Q: How does a small helical binder hold on to a surface where exposed aromatic rings lie among charged side chains? It has to cover the rings while giving the charges suitable partners. The target here is a HEPN domain-containing protein from a Candidatus Bathyarchaeota archaeon.

Target sequence: MDDGKVKKIVESLERASKHIIKASEKTVEDEDFHLSIWHGAAEAEYAAFLLSIYGQLHNFYPEIRHTSNKESSTDDYNGRLSEARSLLSKAIELLGSDSKSAYENVRSAIFILRNIENKFGKDRFIRFSAGKS

Starting binder: SLSEDEEDEEVRRIIPFLTRLKRQAVIENNTEIMKKIEKFLDEIDFSGSLGDVLAKYREVMAEIGKDPKMKEIVKRLQ

The predicted pose of the binder on its target:
Amino acid sequence: MDDGKVKKIVESLERASKHIIKASEKTVEDEDFHLSIWHGAAEAEYAAFLLSIYGQLHNFYPEIRHTSNKESSTDDYNGRLSEARSLLSKAIELLGSDSKSAYENVRSAIFILRNIENKFGKDRFIRFSAGKS
Amino acid sequence: SLSEDEEDEEVRRIIPFLTRLKRQAVIENNTEIMKKIEKFLDEIDFSGSLGDVLAKYREVMAEIGKDPKMKEIVKRLQ
Repeated sequence: MDDGKVKKIVESLERASKHIIKASEKTVEDEDFHLSIWHGAAEAEYAAFLLSIYGQLHNFYPEIRHTSNKESSTDDYNGRLSEARSLLSKAIELLGSDSKSAYENVRSAIFILRNIENKFGKDRFIRFSAGKS
Repeated sequence: SLSEDEEDEEVRRIIPFLTRLKRQAVIENNTEIMKKIEKFLDEIDFSGSLGDVLAKYREVMAEIGKDPKMKEIVKRLQ
């Protein structure tokens, strides 16, 4: 992977991190929180795509670390956002030496961002339908 | 080869657009469309070419267009 491609990936990851920082300065009731999450996720998704294509990872199916436990009642989205930023920072450090690990870190950050947005959209609007009988 | 940057720029437009549509699907409580978009975003990393990415993109947009509410959202955001 040449230096120009590495730079493009790094810039996308840095933009994602800046958007996540902006989101952590807002509350989930603020439209700017959701805009920042959306922009951060989009930049991270693009970086993952570039990493896969330029790193020739397209035949690699990484083991995505899933916890099946999403039942936490805490709204600790700032802790989760801090974890996502840490994963993106680590991905930048790994780009020069371990593209596969960099990619896995970016995908893990994306998973966090998706869960935050999906949870808060669900919490705002959802009441289940009445039972059928 | 010489069009590699042009291909990357096309994906650069597609990804934010679909991420924005995914957010609208979440707001609309449309879990089916949300999951279809996430599946696309997962799968393009393993595409062998831009042509494969664009074919998958056309497929997911066709599925989104079957939902009248999402179809109107697509029109408004373009």

A: The binder lays two helices across that surface. All structures and binding effects described here are computed, and none is measured. Each step mutates the incumbent, the best design so far, and is compared with it.

Q: What does Asp8Glu+Glu28Ala do to the binder?

A: Asp8, in the first helix, forms a salt bridge with target Lys8, touches Leu50 and hydrogen-bonds to Tyr54, while Glu28 has no steady partner. Predicted affinity rises, making this the incumbent. Glu8 keeps those contacts and adds packing against target Lys8 and Tyr54, while Ala28 stays clear. The longer acid may fit more closely, but either mutation could be responsible.

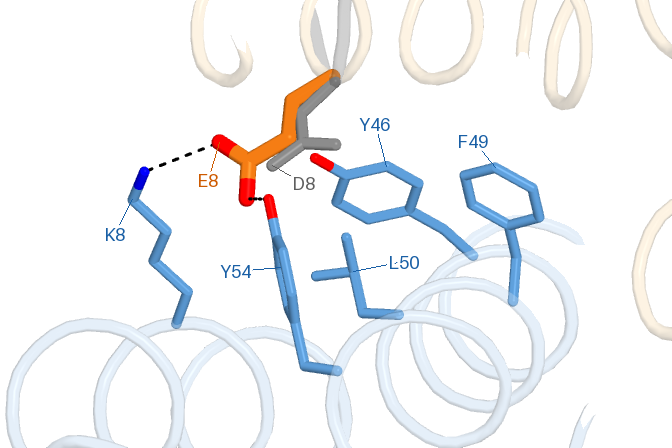
Asp8Glu near target Lys8, Leu50 and Tyr54, with the old side chain gray, the new one orange and target residues blue. These views use one predicted model apiece and draw its polar contacts as dashes; some don't hold up in repeat predictions, and the text doesn't count them.

Q: What about Arg23Trp+Val26Pro?

A: In the first helix, Arg23 pairs with target Glu31 and Glu117 and lies against Trp38; Val26 rests on target Asn118 and Gly121. Predicted affinity falls sharply. Trp23 still packs but cannot form the salt bridges, and Pro26 touches target Phe125 instead. Proline may also distort the helix.

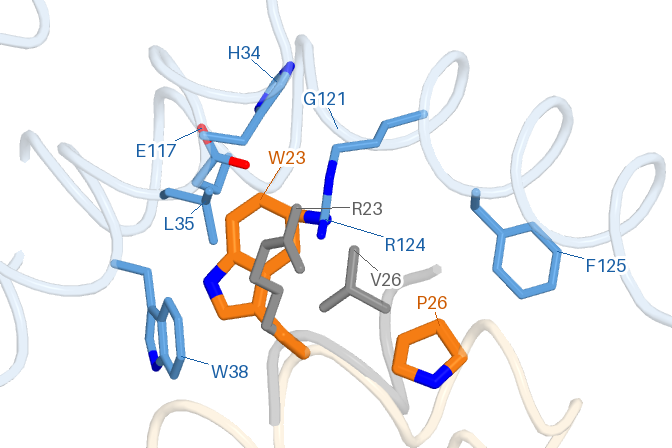
Arg23Trp+Val26Pro near target Trp38, Glu117 and Phe125.

Q: And Arg12Met+Asp42Tyr?

A: Arg12 lies against target Tyr46, close to the like-charged Arg15. Asp42, in the second helix, pairs with target Arg107 and Arg114. The change is computed to be strongly unfavorable, and no reliable binding arrangement emerges. Removing the acid from those arginines is one plausible cause.

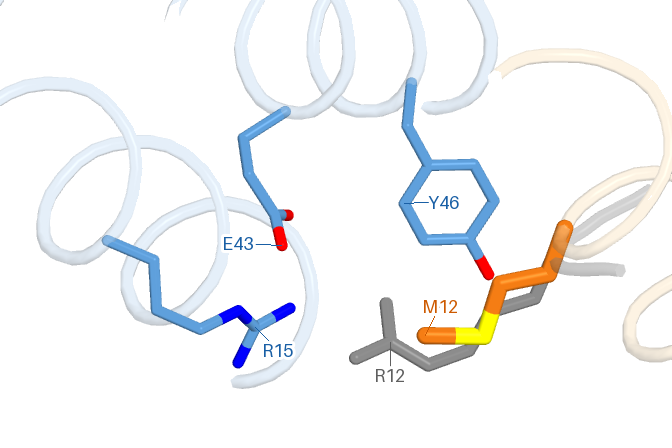
Arg12Met near target Arg15, Glu43 and Tyr46.

Q: How does Asn29Gln+Glu38Leu fare?

A: Asn29, in a loop, grazes target Lys122 and Phe125. Glu38, in the second helix, packs against target Arg114 and hydrogen-bonds to Asn118. Predicted affinity falls steeply, with the binder's placement uncertain. Leucine cannot make that hydrogen bond, which may matter.

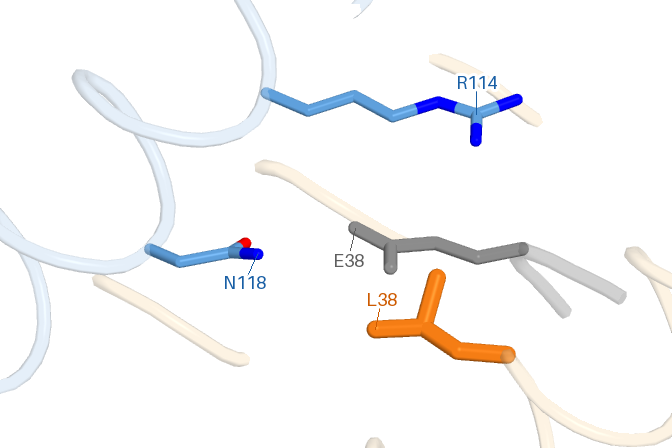
Glu38Leu, overlaid on the earlier pose, near target Arg114 and Asn118.

Q: What happens with Arg12Ile+Glu38Asp?

A: These replace the residues touching target Tyr46 and Asn118, respectively. The pair is computed to be very unfavorable, and the model finds no convincing pose. Aspartate keeps the charge but may lack the reach, though Ile12 could equally be at fault.

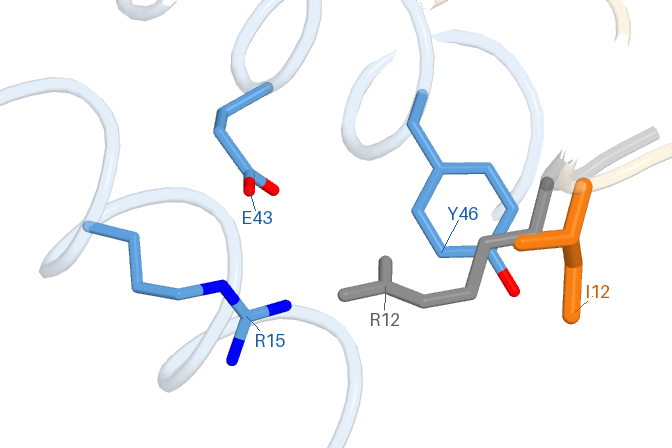
Arg12Ile, overlaid on the earlier pose, near target Arg15, Glu43 and Tyr46.

Q: And Val26Tyr alone?

A: Val26 sits against target Asn118 and Gly121. Predicted affinity falls a long way. Tyr26 reaches target Gly121, Lys122 and Phe125 and hydrogen-bonds to the Lys122 backbone, but binder Met34 and Glu38 lose packing. In this setting, the ring may gain its contacts at the second helix's expense.

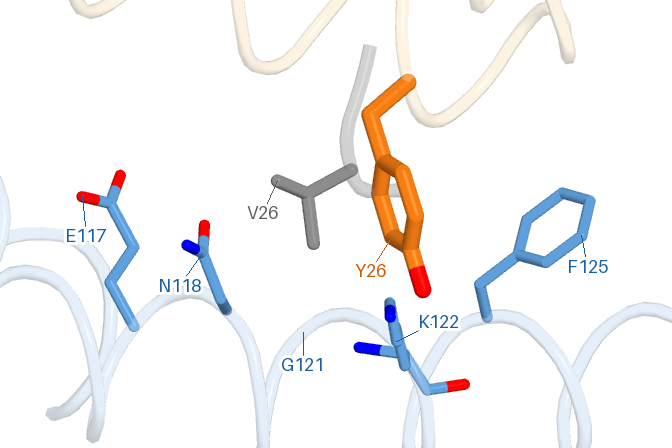
Val26Tyr near target Gly121, Lys122 and Phe125.

Q: What does Glu38Thr+Leu41Phe do?

A: Glu38 meets target Arg114 and Asn118, and nearby Leu41 packs against target Glu45. A large fall in predicted affinity follows. Phe41 still touches Glu45, but Thr38 has no steady partner, probably because it is too short.

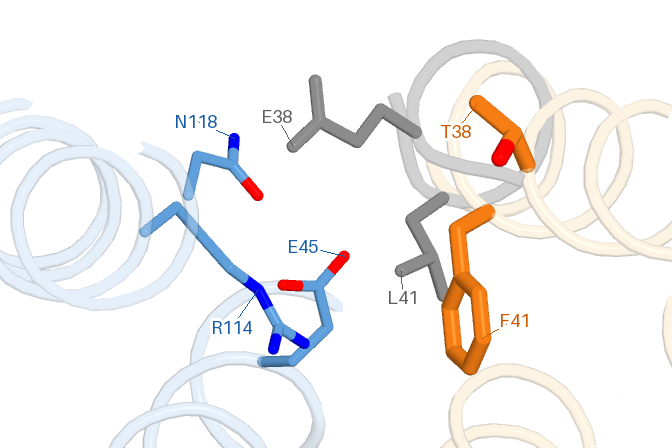
Glu38Thr+Leu41Phe near target Glu45, Arg114 and Asn118.

Q: What about Val26Tyr+Ile44Met?

A: Val26 touches target Asn118 and Gly121, while Ile44, in the second helix, covers target Phe49. Predicted affinity is about level, so the incumbent stays. Tyr26 now rests on target Lys122, and Met44 keeps Phe49. Flexible methionine may offset the tyrosine's cost, although the contacts do not show how.

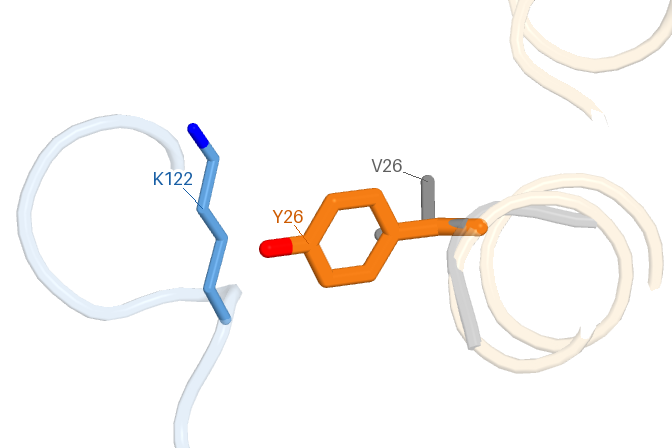
Val26Tyr near target Lys122, with the old binder overlaid on the new pose.

Q: And Arg20Met+Leu41Phe?

A: Arg20, in the first helix, lies against target Trp38, and Leu41 against target Glu45. This is computed to be highly unfavorable. Both replacements keep their partners, and binder Val26 loses target Asn118, which hardly explains so large an effect.

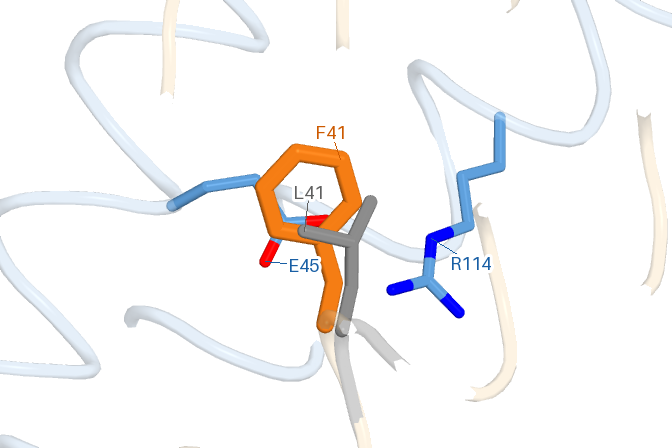
Leu41Phe near target Glu45 and Arg114.

Q: How about Glu8Asp+Leu41Glu?

A: Glu8 engages target Lys8, Leu50 and Tyr54; Leu41 touches target Glu45. Predicted affinity falls heavily, and no dependable pose remains. Repulsion between Glu41 and the target's Glu45 is a likely contributor.

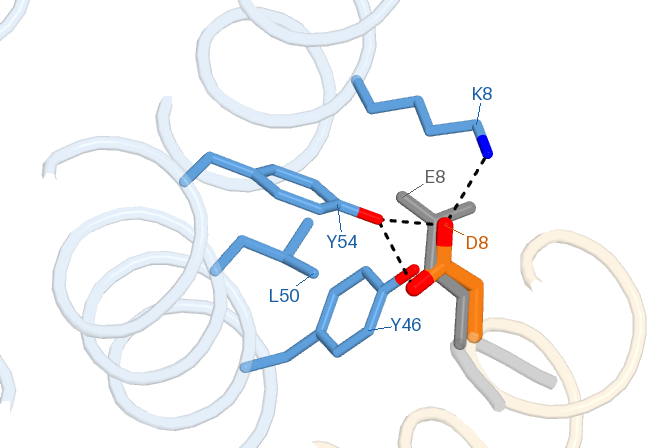
Glu8Asp near target Lys8, Leu50 and Tyr54.

Q: What comes of Thr19Asn+Asp42Pro?

A: Thr19, in the first helix, packs against target Trp38 and Ala42, and Asp42 bridges target Arg107 and Arg114. The computed effect is strongly unfavorable. Asn19 hydrogen-bonds to target Glu45 instead, while Pro42 has no lasting contact. Proline removes the salt bridges and may disturb the second helix.

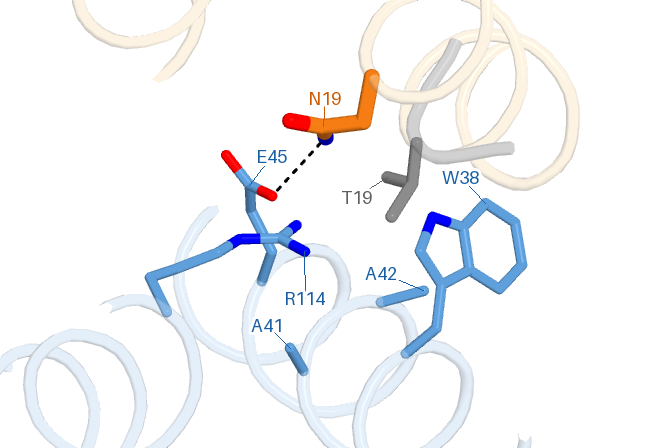
Thr19Asn near target Trp38, Ala42 and Glu45.

Q: And Arg12Val+Val26Tyr?

A: Arg12 rests on target Tyr46, and Val26 on target Asn118 and Gly121. Predicted affinity falls far below the incumbent's. The binder shifts: Val12 only brushes Tyr46, Tyr26 meets target Trp38 and Phe125, and binder Glu4 and Asp5 lose their salt bridges. Together, the mutations seem to unseat the first helix.

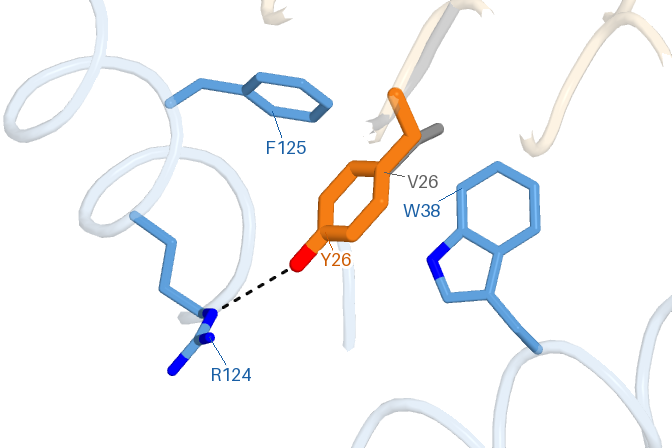
Val26Tyr near target Trp38 and Phe125, with the old binder overlaid on the new pose.

Q: What does Leu41Ala+Asp42Phe do?

A: Leu41 contacts target Glu45, and Asp42 target Arg107 and Arg114. The pair is computed to be markedly unfavorable. The pose moves, with Ala41 scarcely reaching Glu45 and Phe42 finding no stable partner. Losing packing and charge pairing together probably loosens the second helix.

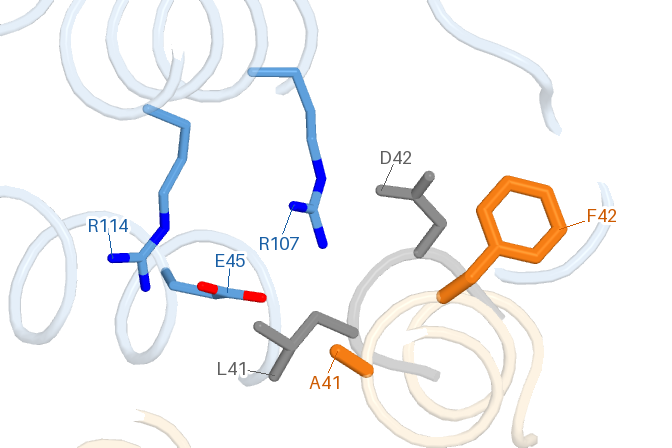
Leu41Ala+Asp42Phe near target Glu45, Arg107 and Arg114.

Q: What about Glu8Asp+Val26Tyr?

A: Glu8 holds target Lys8, Leu50 and Tyr54, while Val26 meets target Asn118 and Gly121. Predicted affinity falls sharply. Asp8 keeps the salt bridge and hydrogen bond, and Tyr26 touches Gly121. Binder Met34 and Glu38 lose packing as they do with Val26Tyr alone, suggesting the tyrosine is responsible.

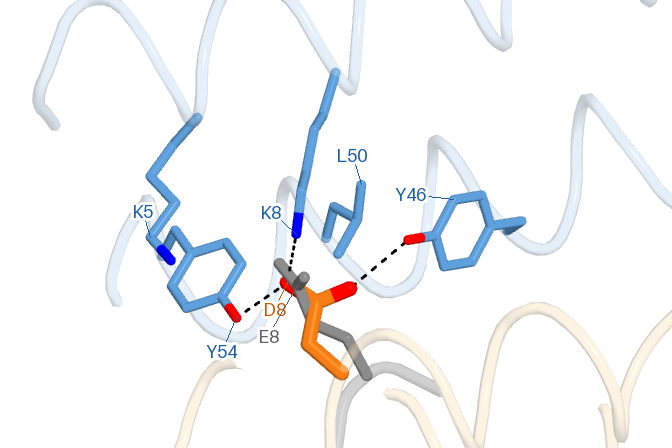
Glu8Asp near target Lys8, Leu50 and Tyr54.

Q: How does Asp45Ile fare?

A: Asp45, late in the second helix, hydrogen-bonds to target Tyr103, pairs with Arg107 and bonds through its backbone to Ser52. The mutation is computed to be very unfavorable. Ile45 packs against target Ser52, Leu57, Phe60 and Tyr103, but those polar interactions vanish. Hydrophobic packing seems a poor substitute here.

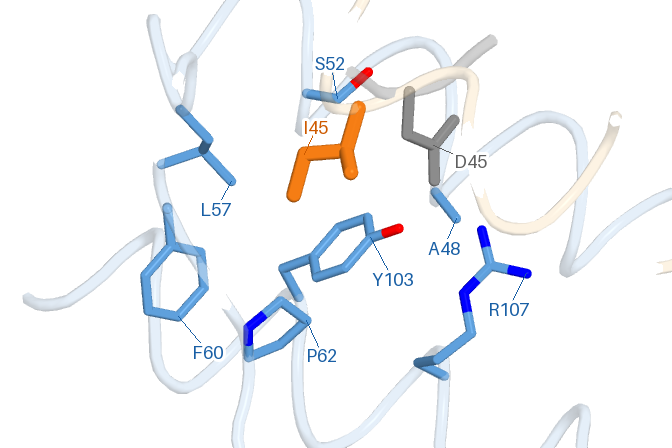
Asp45Ile near target Ser52, Leu57, Phe60 and Tyr103.

Q: And Asp45Ser?

A: This replaces the same partner of target Ser52, Tyr103 and Arg107. Predicted affinity falls, though less than with isoleucine. Ser45 keeps the hydrogen bonds but loses the salt bridge and the packing against Ser52. Staying polar may limit the cost.

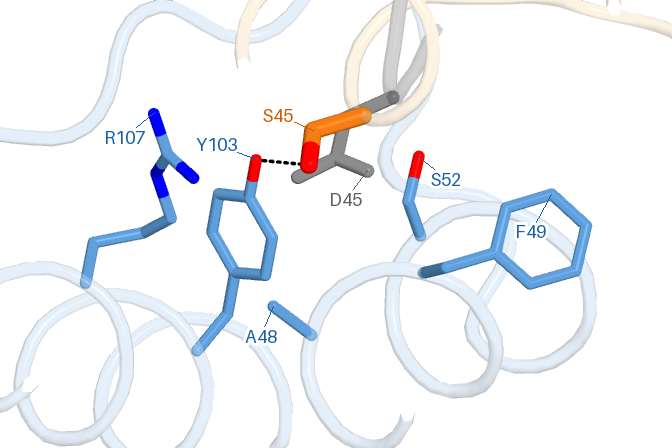
Asp45Ser near target Ser52, Tyr103 and Arg107.

Q: What happens with Arg20Leu+Gly48Ile?

A: Arg20 lies against target Trp38, and Gly48, in a loop, has no regular partner. Predicted affinity is essentially unchanged, and the incumbent stands. Leu20 still covers Trp38, while Ile48 just skims target His58. Position 20 may need packing more than charge.

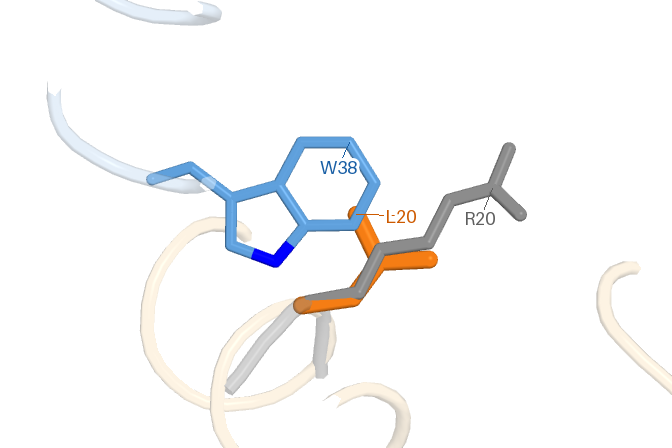
Arg20Leu near target Trp38.

Q: And Asp45Asn?

A: Asp45 engages target Ser52, Tyr103 and Arg107. The mutation is computed to be favorable and gives a new incumbent. Asn45 gives up those contacts and hydrogen-bonds to the backbone of target Phe49, so the salt bridge is dispensable. An amide can donate to a backbone carbonyl and may have a reach that serine lacks. Binder Leu50 and Val53 also meet Phe49, but they do so in poorer variants too.

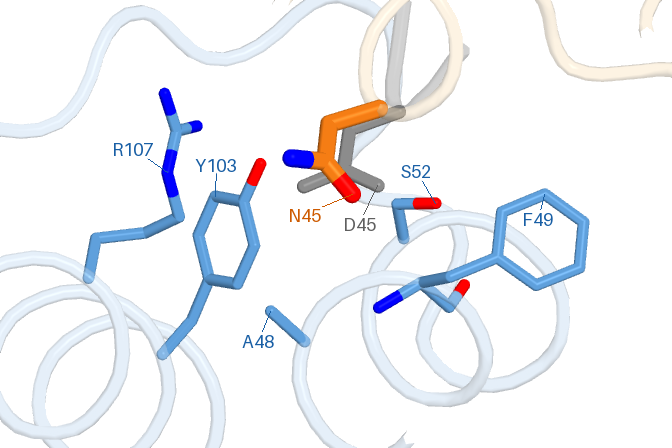
Asp45Asn near target Phe49, Ser52, Tyr103 and Arg107.

Q: What does Glu8Asp+Pro16Val do?

A: Glu8 now pairs with target Lys5 and Lys8 and contacts Leu50 and Tyr54. Pro16, within the first helix, touches target Ala42 and makes a backbone hydrogen bond to Trp38. Predicted affinity rises, and both mutations are kept. Asp8 retains all those partners but Lys5, which binder Glu4 and Asp5 take up, while Val16 hardly touches the target. Removing proline may regularize the helix, though neither mutation is isolated.

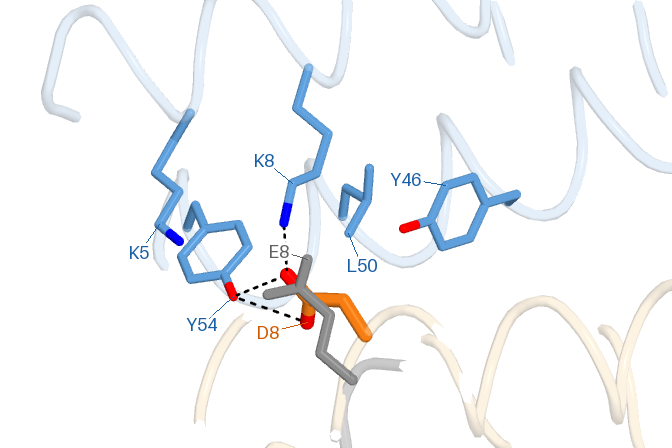
Glu8Asp near target Lys5, Lys8 and Tyr54.

Q: Which design is best overall?

A: This last incumbent, which differs from the start by Pro16Val+Glu28Ala+Asp45Asn. Its predicted affinity is far higher than the starting binder's, and its interface is modelled with confidence.

Final binder: SLSEDEEDEEVRRIIVFLTRLKRQAVIANNTEIMKKIEKFLDEINFSGSLGDVLAKYREVMAEIGKDPKMKEIVKRLQ

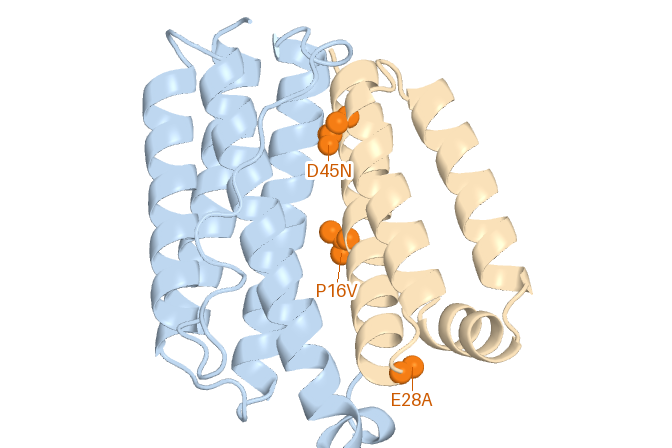
The final complex, with the target pale blue, the binder pale orange and side chains that differ from the start as orange spheres.

Q: So what does this target want from a binder?

A: The predictions favor acids at binder positions 4, 5 and 8, facing target Lys5 and Lys8. They favor keeping Glu38 and Asp42 by the target's Asn118, Arg114 and Arg107, and Arg12 and Arg23 near its Glu43 and Glu31, though the evidence for these comes from paired mutations. Binder Val11, Ile15, Leu41 and Ile44 supply aliphatic packing over target Ala42, Glu45, Tyr46 and Phe49, while arginine or leucine at position 20 covers target Trp38. The clearest preference is at binder position 45, where asparagine leads aspartate, serine and isoleucine, in that order.

The predictions argue against tyrosine at binder position 26 unless Met44 accompanies it, and, less directly, against helical prolines or replacing Leu41 with a ring, an acid or alanine. They favor compact packing and well-placed polar groups over added bulk.